User: The target is a carrier domain-containing protein from Pseudomonadota.

Target sequence: MNEREIRLILVDGLEAGAVHQVNDVSIRESFLAGTRDLTFAELEMDSLAKMELCIAIEVGTGVSLAPEELGRFAAIGEIVTMLRERLHA

Starting nanobody, numbered sequentially like the target: EVQLVESGGGVVQPGGSLRLSCAASGSISSAIALAWYRQAPGKQRELVALILRENSAGSADSVKGRFTISRVNAKDTVYLQMNSLRPEDTALYYCYMVERVRGIIVQYWGQGTLVTVSS

Co-folded model of the target and the binder:
């Protein structure tokens, strides 16, 4: 699974959780291209949005994350890095 | 194949309570997620409440503090406790389950149970 596929899973998961920032085409396309990151601070996700993201990750990649584990990341791009490392194994 | 059957819907006055049940024909213990969705006439289906494999639970802002999802694995049953009901909660309520079976993602939907909150 390549990086763009991982980024698509994450942005679709954010959209499913009603994280409205990813509805902006410029933000969405910049993140998919890898030229912009999305910080958890700017996303202001509630608990339901975090759960939706974890579901999207497990459904799309098979990697299981608990929502409280998201707290170790400052940005969505760090999740991309973690997923690339786990999926290379 | 797991089948999901909802029950407990009905007509209730504003401010009232209902408890929805979702009986699964198979085990729910290994599900990635269990959820309740609702769809009012002419509106898109929306997520109401969600519970994960780790029993972490959450609800939509529109129902936060009023609706609570729970599960009883020994009964293979998911519940939605609905308190302080409002006319805008009127909808067809669906039970949802997603799991990974032999590497394949499988999603299950119930047929729905109708909740009507009439003033």
């Amino acid at each position: 699974m390549n990086e763009r596929e991982i980024r698509l899973i994450l942005v679709d998961g954010l959209e499913a959780g009603a994280v409205h920032q990813v509805n902006d085409v410029s933000i969405r396309e910049s993140f998919l291209a890898g030229t912009r990151d999305l910080t958890f601070a700017e996303l202001e996700m509630d608990s339901l949005a975090k759960m939706e993201l974890c579901i999207a990750i497990e459904v799309g990649t098979g990697v299981s994350l608990a929502p409280e584990e998201l707290g170790r990341f400052a940005a969505i791009g760090e999740i991309v890095t973690m997923l690339r490392e786990r999926l290379h194994a | 194949e797991v089948q999901l059957v909802e029950s407990g819907g009905g007509v209730v006055q504003p401010g009232g309570s209902l408890r929805l049940s979702c009986a699964a024909s198979g085990s729910i213990s290994s599900a990635i997620a269990l959820a309740w969705y609702r769809q009012a006439p002419g509106k898109q289906r929306e997520l109401v409440a969600l519970i994960l494999r780790e029993n972490s639970a959450g609800s939509a802002d529109s129902v936060k503090g009023r609706f609570t999802i729970s599960r009883v694995n020994a009964k293979d049953t998911v519940y939605l406790q609905m308190n302080s009901l409002r006319p805008e909660d009127t909808a067809l309520y669906y039970c949802y389950m997603v799991e990974r079976v032999r590497g394949i993602i499988v999603q299950y939907w119930g047929q729905g149970t109708l909740v009507t909150v009439s003033s």

All structures and outcomes here are computed predictions, untested by experiment.

Does G58→I in the binder's CDR2 reduce its affinity for the target?

Expert: Yes, predicted affinity drops. Glycine only grazes the target's L48 and M51, and with isoleucine the model finds no reliable pose. A branched hydrophobic side chain may fit poorly here, so the starting sequence remains the working design.

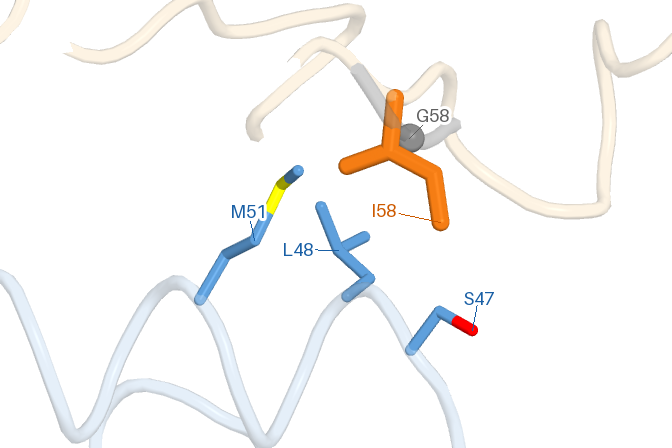
G58→I near the target's S47, L48 and M51, with the old side chain gray, the new one orange and target residues blue. In every panel, a dashed line is a polar contact in that particular model; some don't hold up in repeat predictions, and the text doesn't count them.

User: Does the A57→Q + I105→L mutant gain or lose affinity?

Expert: It is predicted to lose affinity. A57 in CDR2 brushes the target's M51, and I105 in CDR3 rests against the target's V59. The mutant has no dependable pose, and this pairing cannot show which mutation is responsible.

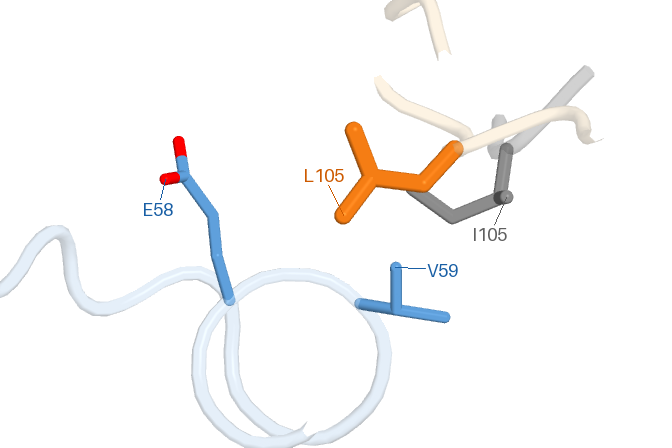
I105→L beside the target's E58 and V59.

User: What is the net effect of S56→K on binding?

Expert: A predicted net gain. This CDR2 serine lightly touches the target's M51 and P67. Lysine keeps both contacts and just reaches the target's E68, whose negative charge may attract it. K56 joins the working design.

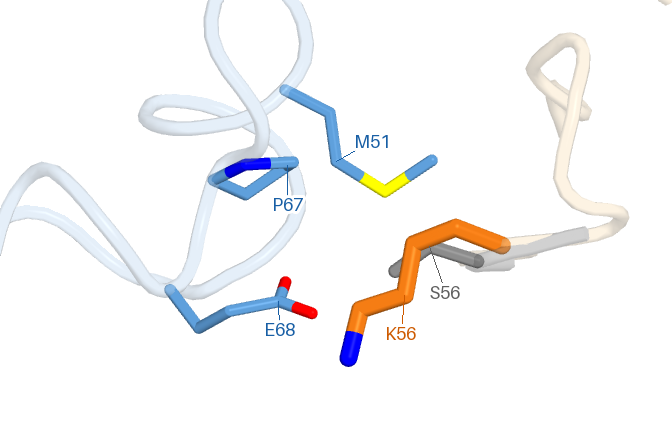
S56→K with the target's M51, P67 and E68.

User: What happens to binding if we go with I32→T?

Expert: Modelled binding gets weaker. I32 in CDR1 lies against I55, E58 and V59 on a target helix, while the smaller, more polar threonine keeps only E58 and V59. The pose shifts, and despite some new contacts, the binder's L50 loses the target's L48 and its L52 loses M51 and I55. Isoleucine seems to help seat the whole hydrophobic patch.

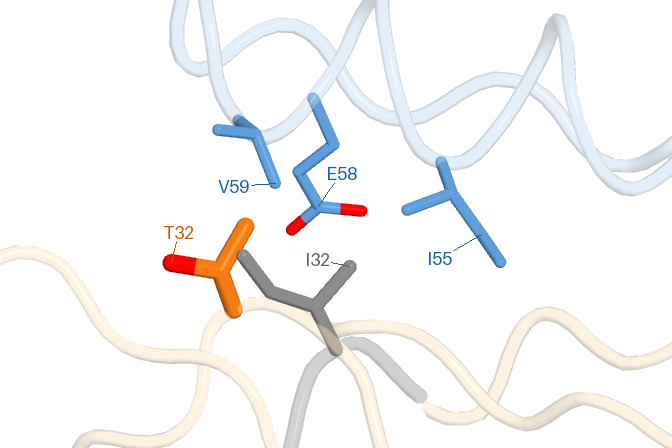
I32→T against the target's I55, E58 and V59.

User: Would you expect G58→R + R100→T to help the binder engage the target?

Expert: No, it should hinder engagement severely, and no credible pose emerges. R100 in CDR3 hydrogen-bonds to the backbone of the target's V59 and lies against its G62, a reach threonine probably lacks. Arginine at binder position 58 may also crowd the target's L48 and M51.

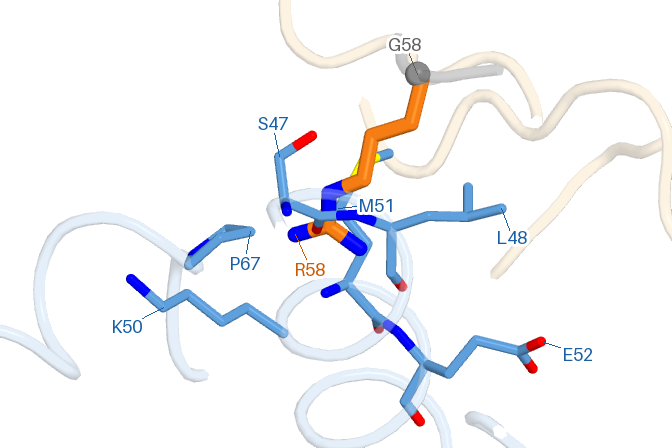
G58→R laid onto the earlier design's pose, near the target's S47, L48, K50, M51, E52 and P67.

User: What consequence does I32→R + L50→R have for binding?

Expert: Predicted binding becomes far weaker, with no trustworthy pose. I32 covers the target's I55, E58 and V59, and L50 in CDR2 covers its L48, M51 and I55. Burying two charges against this largely hydrophobic surface is probably costly.

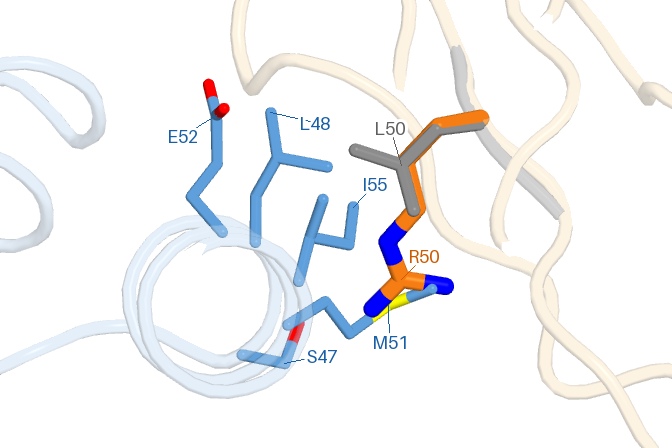
L50→R laid onto the earlier design's pose, near the target's S47, L48, M51, E52 and I55.

User: Does L52→F + R53→L reduce affinity?

Expert: Yes, predicted affinity falls sharply. In CDR2, phenylalanine keeps leucine's contacts with the target's M51, I55 and P67 and adds C54. However, R53 forms a salt bridge with the target's E58, and its replacement touches nothing consistently. The lost bridge is a plausible cause, though the larger ring could contribute.

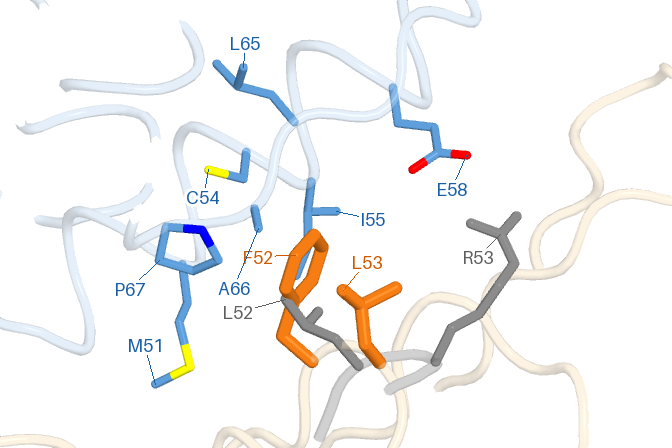
L52→F + R53→L with the target's M51, C54, I55, E58 and P67.

User: Tell me whether S30→D + G58→D gains or loses affinity.

Expert: It gains affinity in the prediction. Position 30 in CDR1 has no lasting target contact either way. The binder's D58 hydrogen-bonds to the target's S47, where glycine only skimmed L48 and M51. A short polar side chain appears to suit that spot, though neither mutation is tested alone. Both are carried forward.

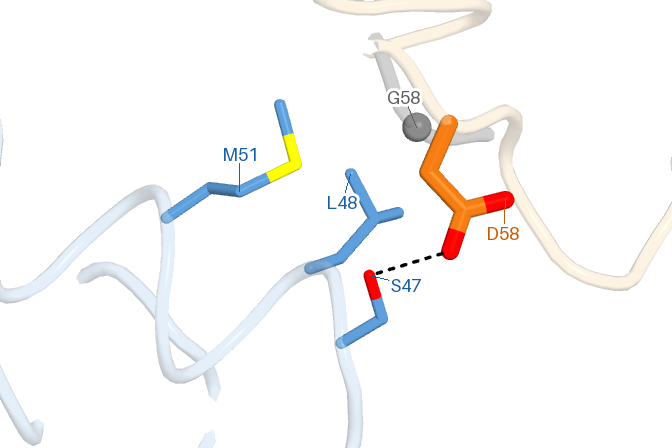
G58→D beside the target's S47, L48 and M51.

User: What is the net effect of I105→L on its own?

Expert: A large predicted loss in binding. Isoleucine sits against the target's V59, and leucine leaves the complex without a reliable pose. The two are equally large and similarly hydrophobic, so the position of the branch probably matters.

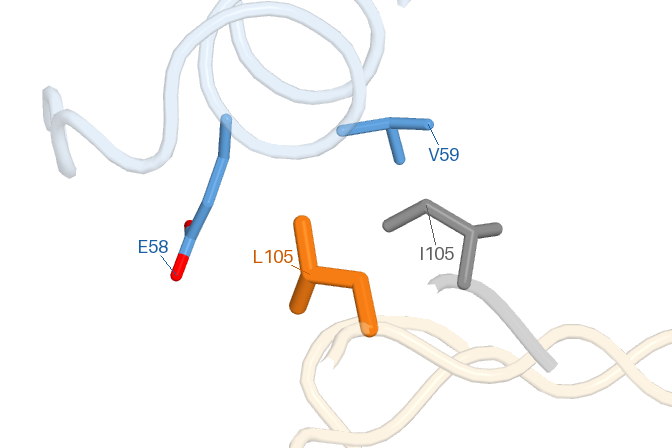
I105→L next to the target's E58 and V59.

User: What happens with R100→K + I105→G?

Expert: Computed binding weakens. In the working design, R100 hydrogen-bonds to the backbone of the target's E58 and V59 and lies against G62. Lysine keeps the charge but merely brushes E58 and G62, suggesting that arginine's broad hydrogen-bonding head matters. Glycine also gives up most of the packing on the target's V59.

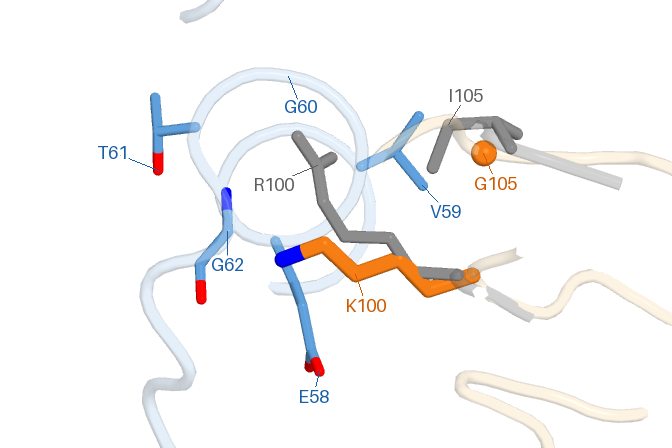
R100→K + I105→G along the target's E58, V59, G60, T61 and G62.

User: Would you expect I51→L + A57→V to help?

Expert: No, it should hinder engagement greatly. Both CDR2 residues only graze the target's M51, a touch that valine keeps and leucine loses. The pose moves, taking the binder's I32 off the target's I55 and breaking R100's hydrogen bond to the target's E58 backbone. These positions may matter mainly for loop shape.

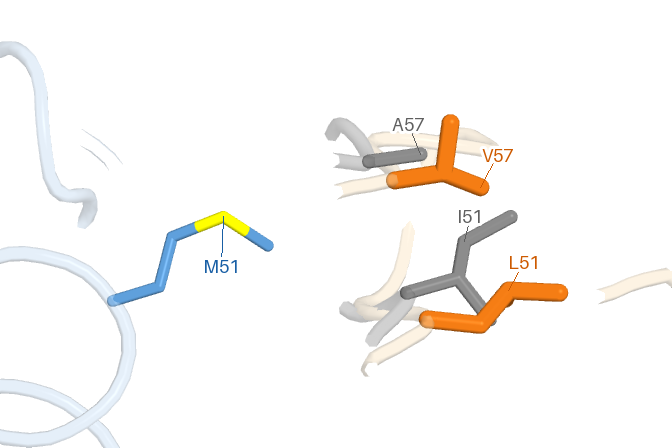
I51→L + A57→V near the target's M51.

User: What consequence does I32→K + R100→S have?

Expert: Binding is predicted to become much weaker. K32 gains a salt bridge to the target's E58 but gives up I55 and V59, while S100 loses arginine's hold on the target backbone. The binder's R53 loses its own bridge to E58, and its L50 leaves I55. New contacts with the target's E52 and V59 apparently cannot compensate.

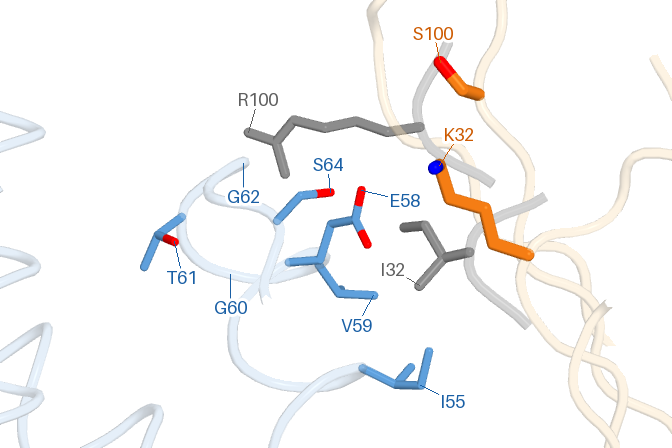
I32→K + R100→S with the target's I55, E58, V59, G62 and S64.

User: Does D58→A + S59→I reduce affinity?

Expert: Yes, by a wide margin in the prediction. Alanine nestles against the target's S47, L48 and M51 but cannot make aspartate's hydrogen bond to S47. Its CDR2 neighbor at 59 only brushes the target's L48 either way. The binder's I32 also loses the target's V59, and R100 loses G62. The missing hydrogen bond may matter, but the two mutations are not separated.

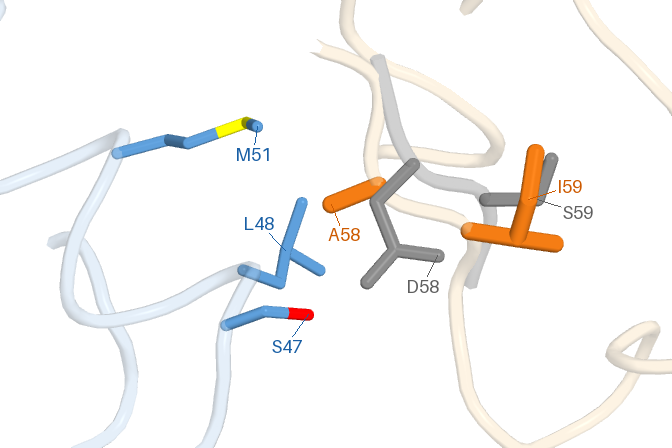
D58→A + S59→I beside the target's S47, L48 and M51.

User: Does L50→M + I105→M gain or lose affinity?

Expert: It loses predicted affinity. L50 contacts the target's L48, M51, E52 and I55, whereas methionine keeps only M51 and I55. M105 holds the target's V59 and adds E58, but the binder's R100 loses its hydrogen bond to the E58 backbone. Flexible methionines may fit less snugly than the branched originals.

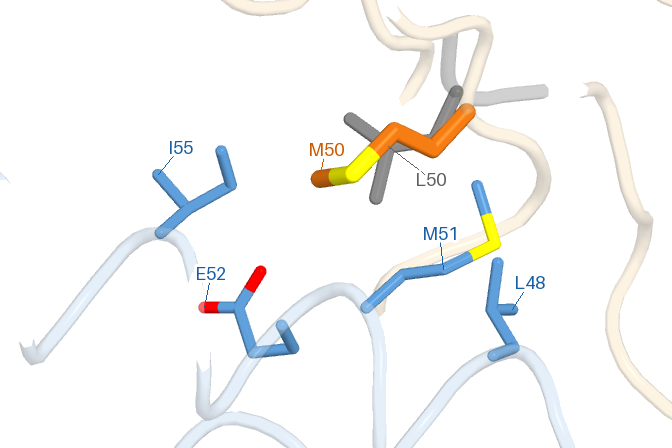
L50→M against the target's L48, M51, E52 and I55.

User: What is the net effect of L52→Q + V98→I?

Expert: A large net loss in modelled binding. Glutamine keeps the target's M51 and P67 but drops I55, perhaps because its polar tip suits that surface poorly. I98 in CDR3 presses more firmly on the target's V59 than valine does, and framework L47 gains the target's E52. Meanwhile, the binder's I32 loses I55 and its R100 loses G62.

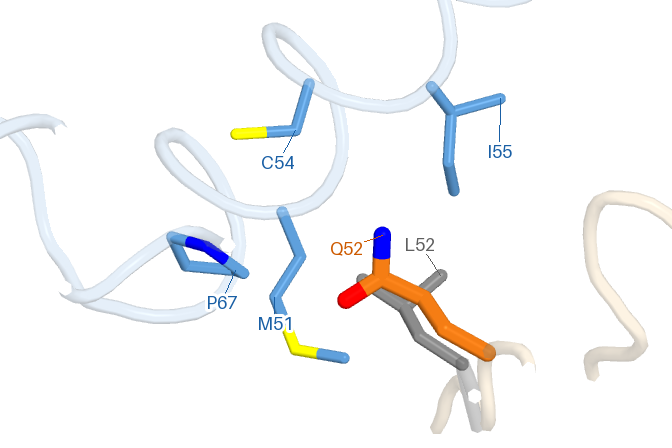
L52→Q with the target's M51, C54, I55 and P67.

User: What happens to binding if we go with N55→G + K56→S?

Expert: It is predicted to improve. In the working design, K56 makes a salt bridge with the target's E68. Serine gives that up and settles against the target's P67, while the binder's E54 gains contact with A66. Position 55 has no consistent contact either way, but glycine may let CDR2 turn more comfortably. Since S56→K alone helps earlier, serine's value may depend on its neighbors. Both mutations enter the working design.

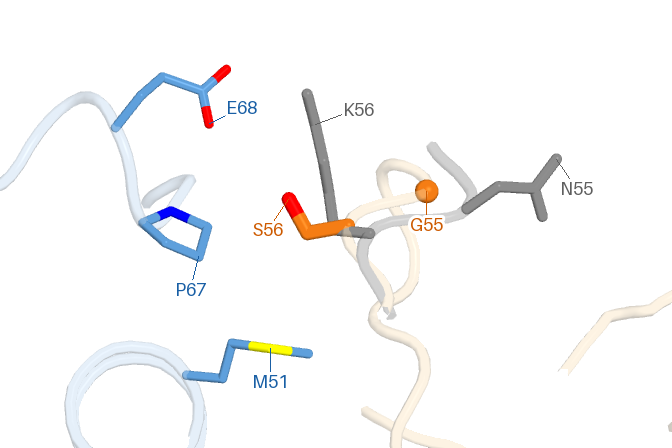
N55→G + K56→S near the target's M51, P67 and E68.

User: Would you expect I32→L to help?

Expert: No, it should hinder engagement badly. Isoleucine spans the target's I55, E58 and V59, and leucine yields no dependable pose. Hydrophobicity alone seems insufficient here, and isoleucine's shape probably matters too.

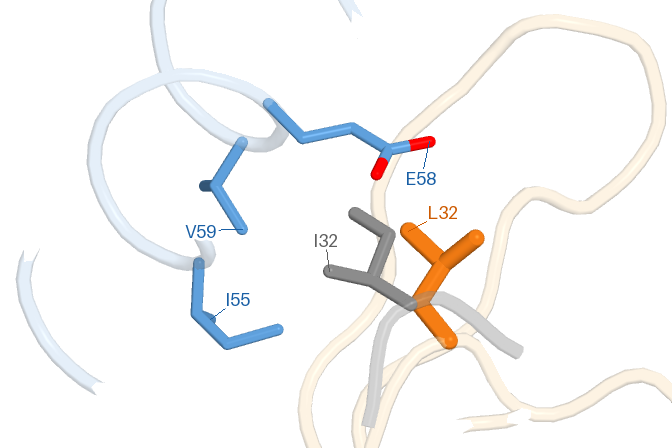
I32→L against the target's I55, E58 and V59.

User: What consequence does A57→P have?

Expert: Predicted binding becomes far weaker. Alanine's light touch on the target's M51 disappears and the pose shifts. The binder's D58 picks up M51, but its E54 and S56 lose the target's A66 and P67. Proline's rigid backbone probably reshapes CDR2.

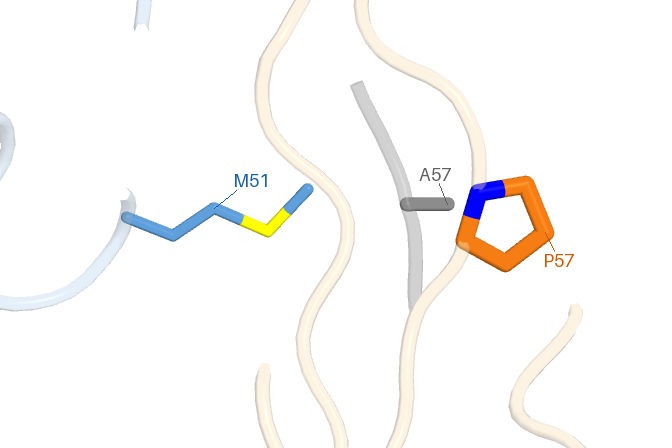
A57→P near the target's M51.

User: Does L52→E reduce affinity?

Expert: Yes, predicted affinity drops steeply. Like glutamine, glutamate keeps the target's M51 and P67 but loses I55. The binder's L50, E54 and S56 also lose the target's L48, A66 and P67, respectively. New polar contacts from the binder's Y37 and R100 do not appear to offset placing a charge in the hydrophobic patch.

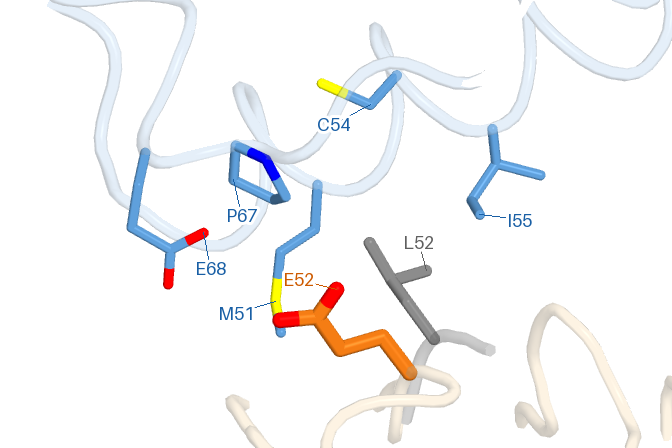
L52→E with the target's M51, C54, I55, P67 and E68.

User: Which design is best overall?

Expert: The working design, which differs from the start by S30→D + N55→G + G58→D. It is predicted to bind far better than the start, with a confidently modelled interface.

Final sequence: EVQLVESGGGVVQPGGSLRLSCAASGSISDAIALAWYRQAPGKQRELVALILREGSADSADSVKGRFTISRVNAKDTVYLQMNSLRPEDTALYYCYMVERVRGIIVQYWGQGTLVTVSS

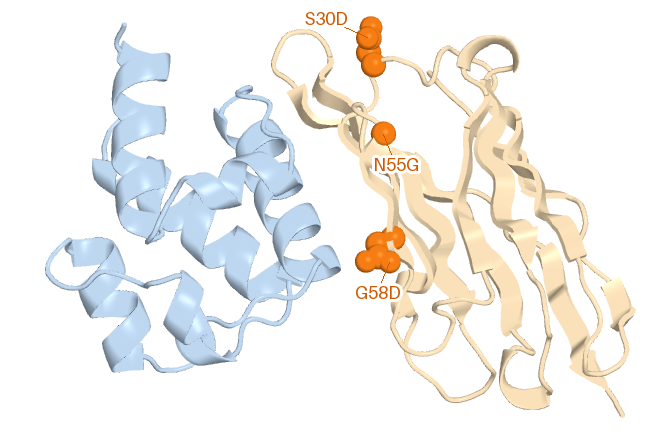
The final complex, with the target pale blue, the binder pale orange and the side chains that differ from the start as orange spheres.

User: What does this target want from a binder?

Expert: The predictions favor closely fitting aliphatic side chains over the target's L48, M51, I55 and V59. The binder supplies isoleucines at 32 and 105 and leucines at 50 and 52, supported by A33 and L47.

Around that patch, they favor arginine at binder position 53 for the target's E58 and S64, and at 100 for the target's V59 backbone and G62. They also favor aspartate at 58 for the target's S47, and a compact G55, S56 and A57 turn beside the target's P67, although most of these preferences come from paired mutations.

They disfavor polar or charged replacements in the hydrophobic patch, leucine at binder position 32 or 105, isoleucine or arginine at 58, and proline at 57. New contacts tend not to pay when they displace the existing packing and hydrogen bonds.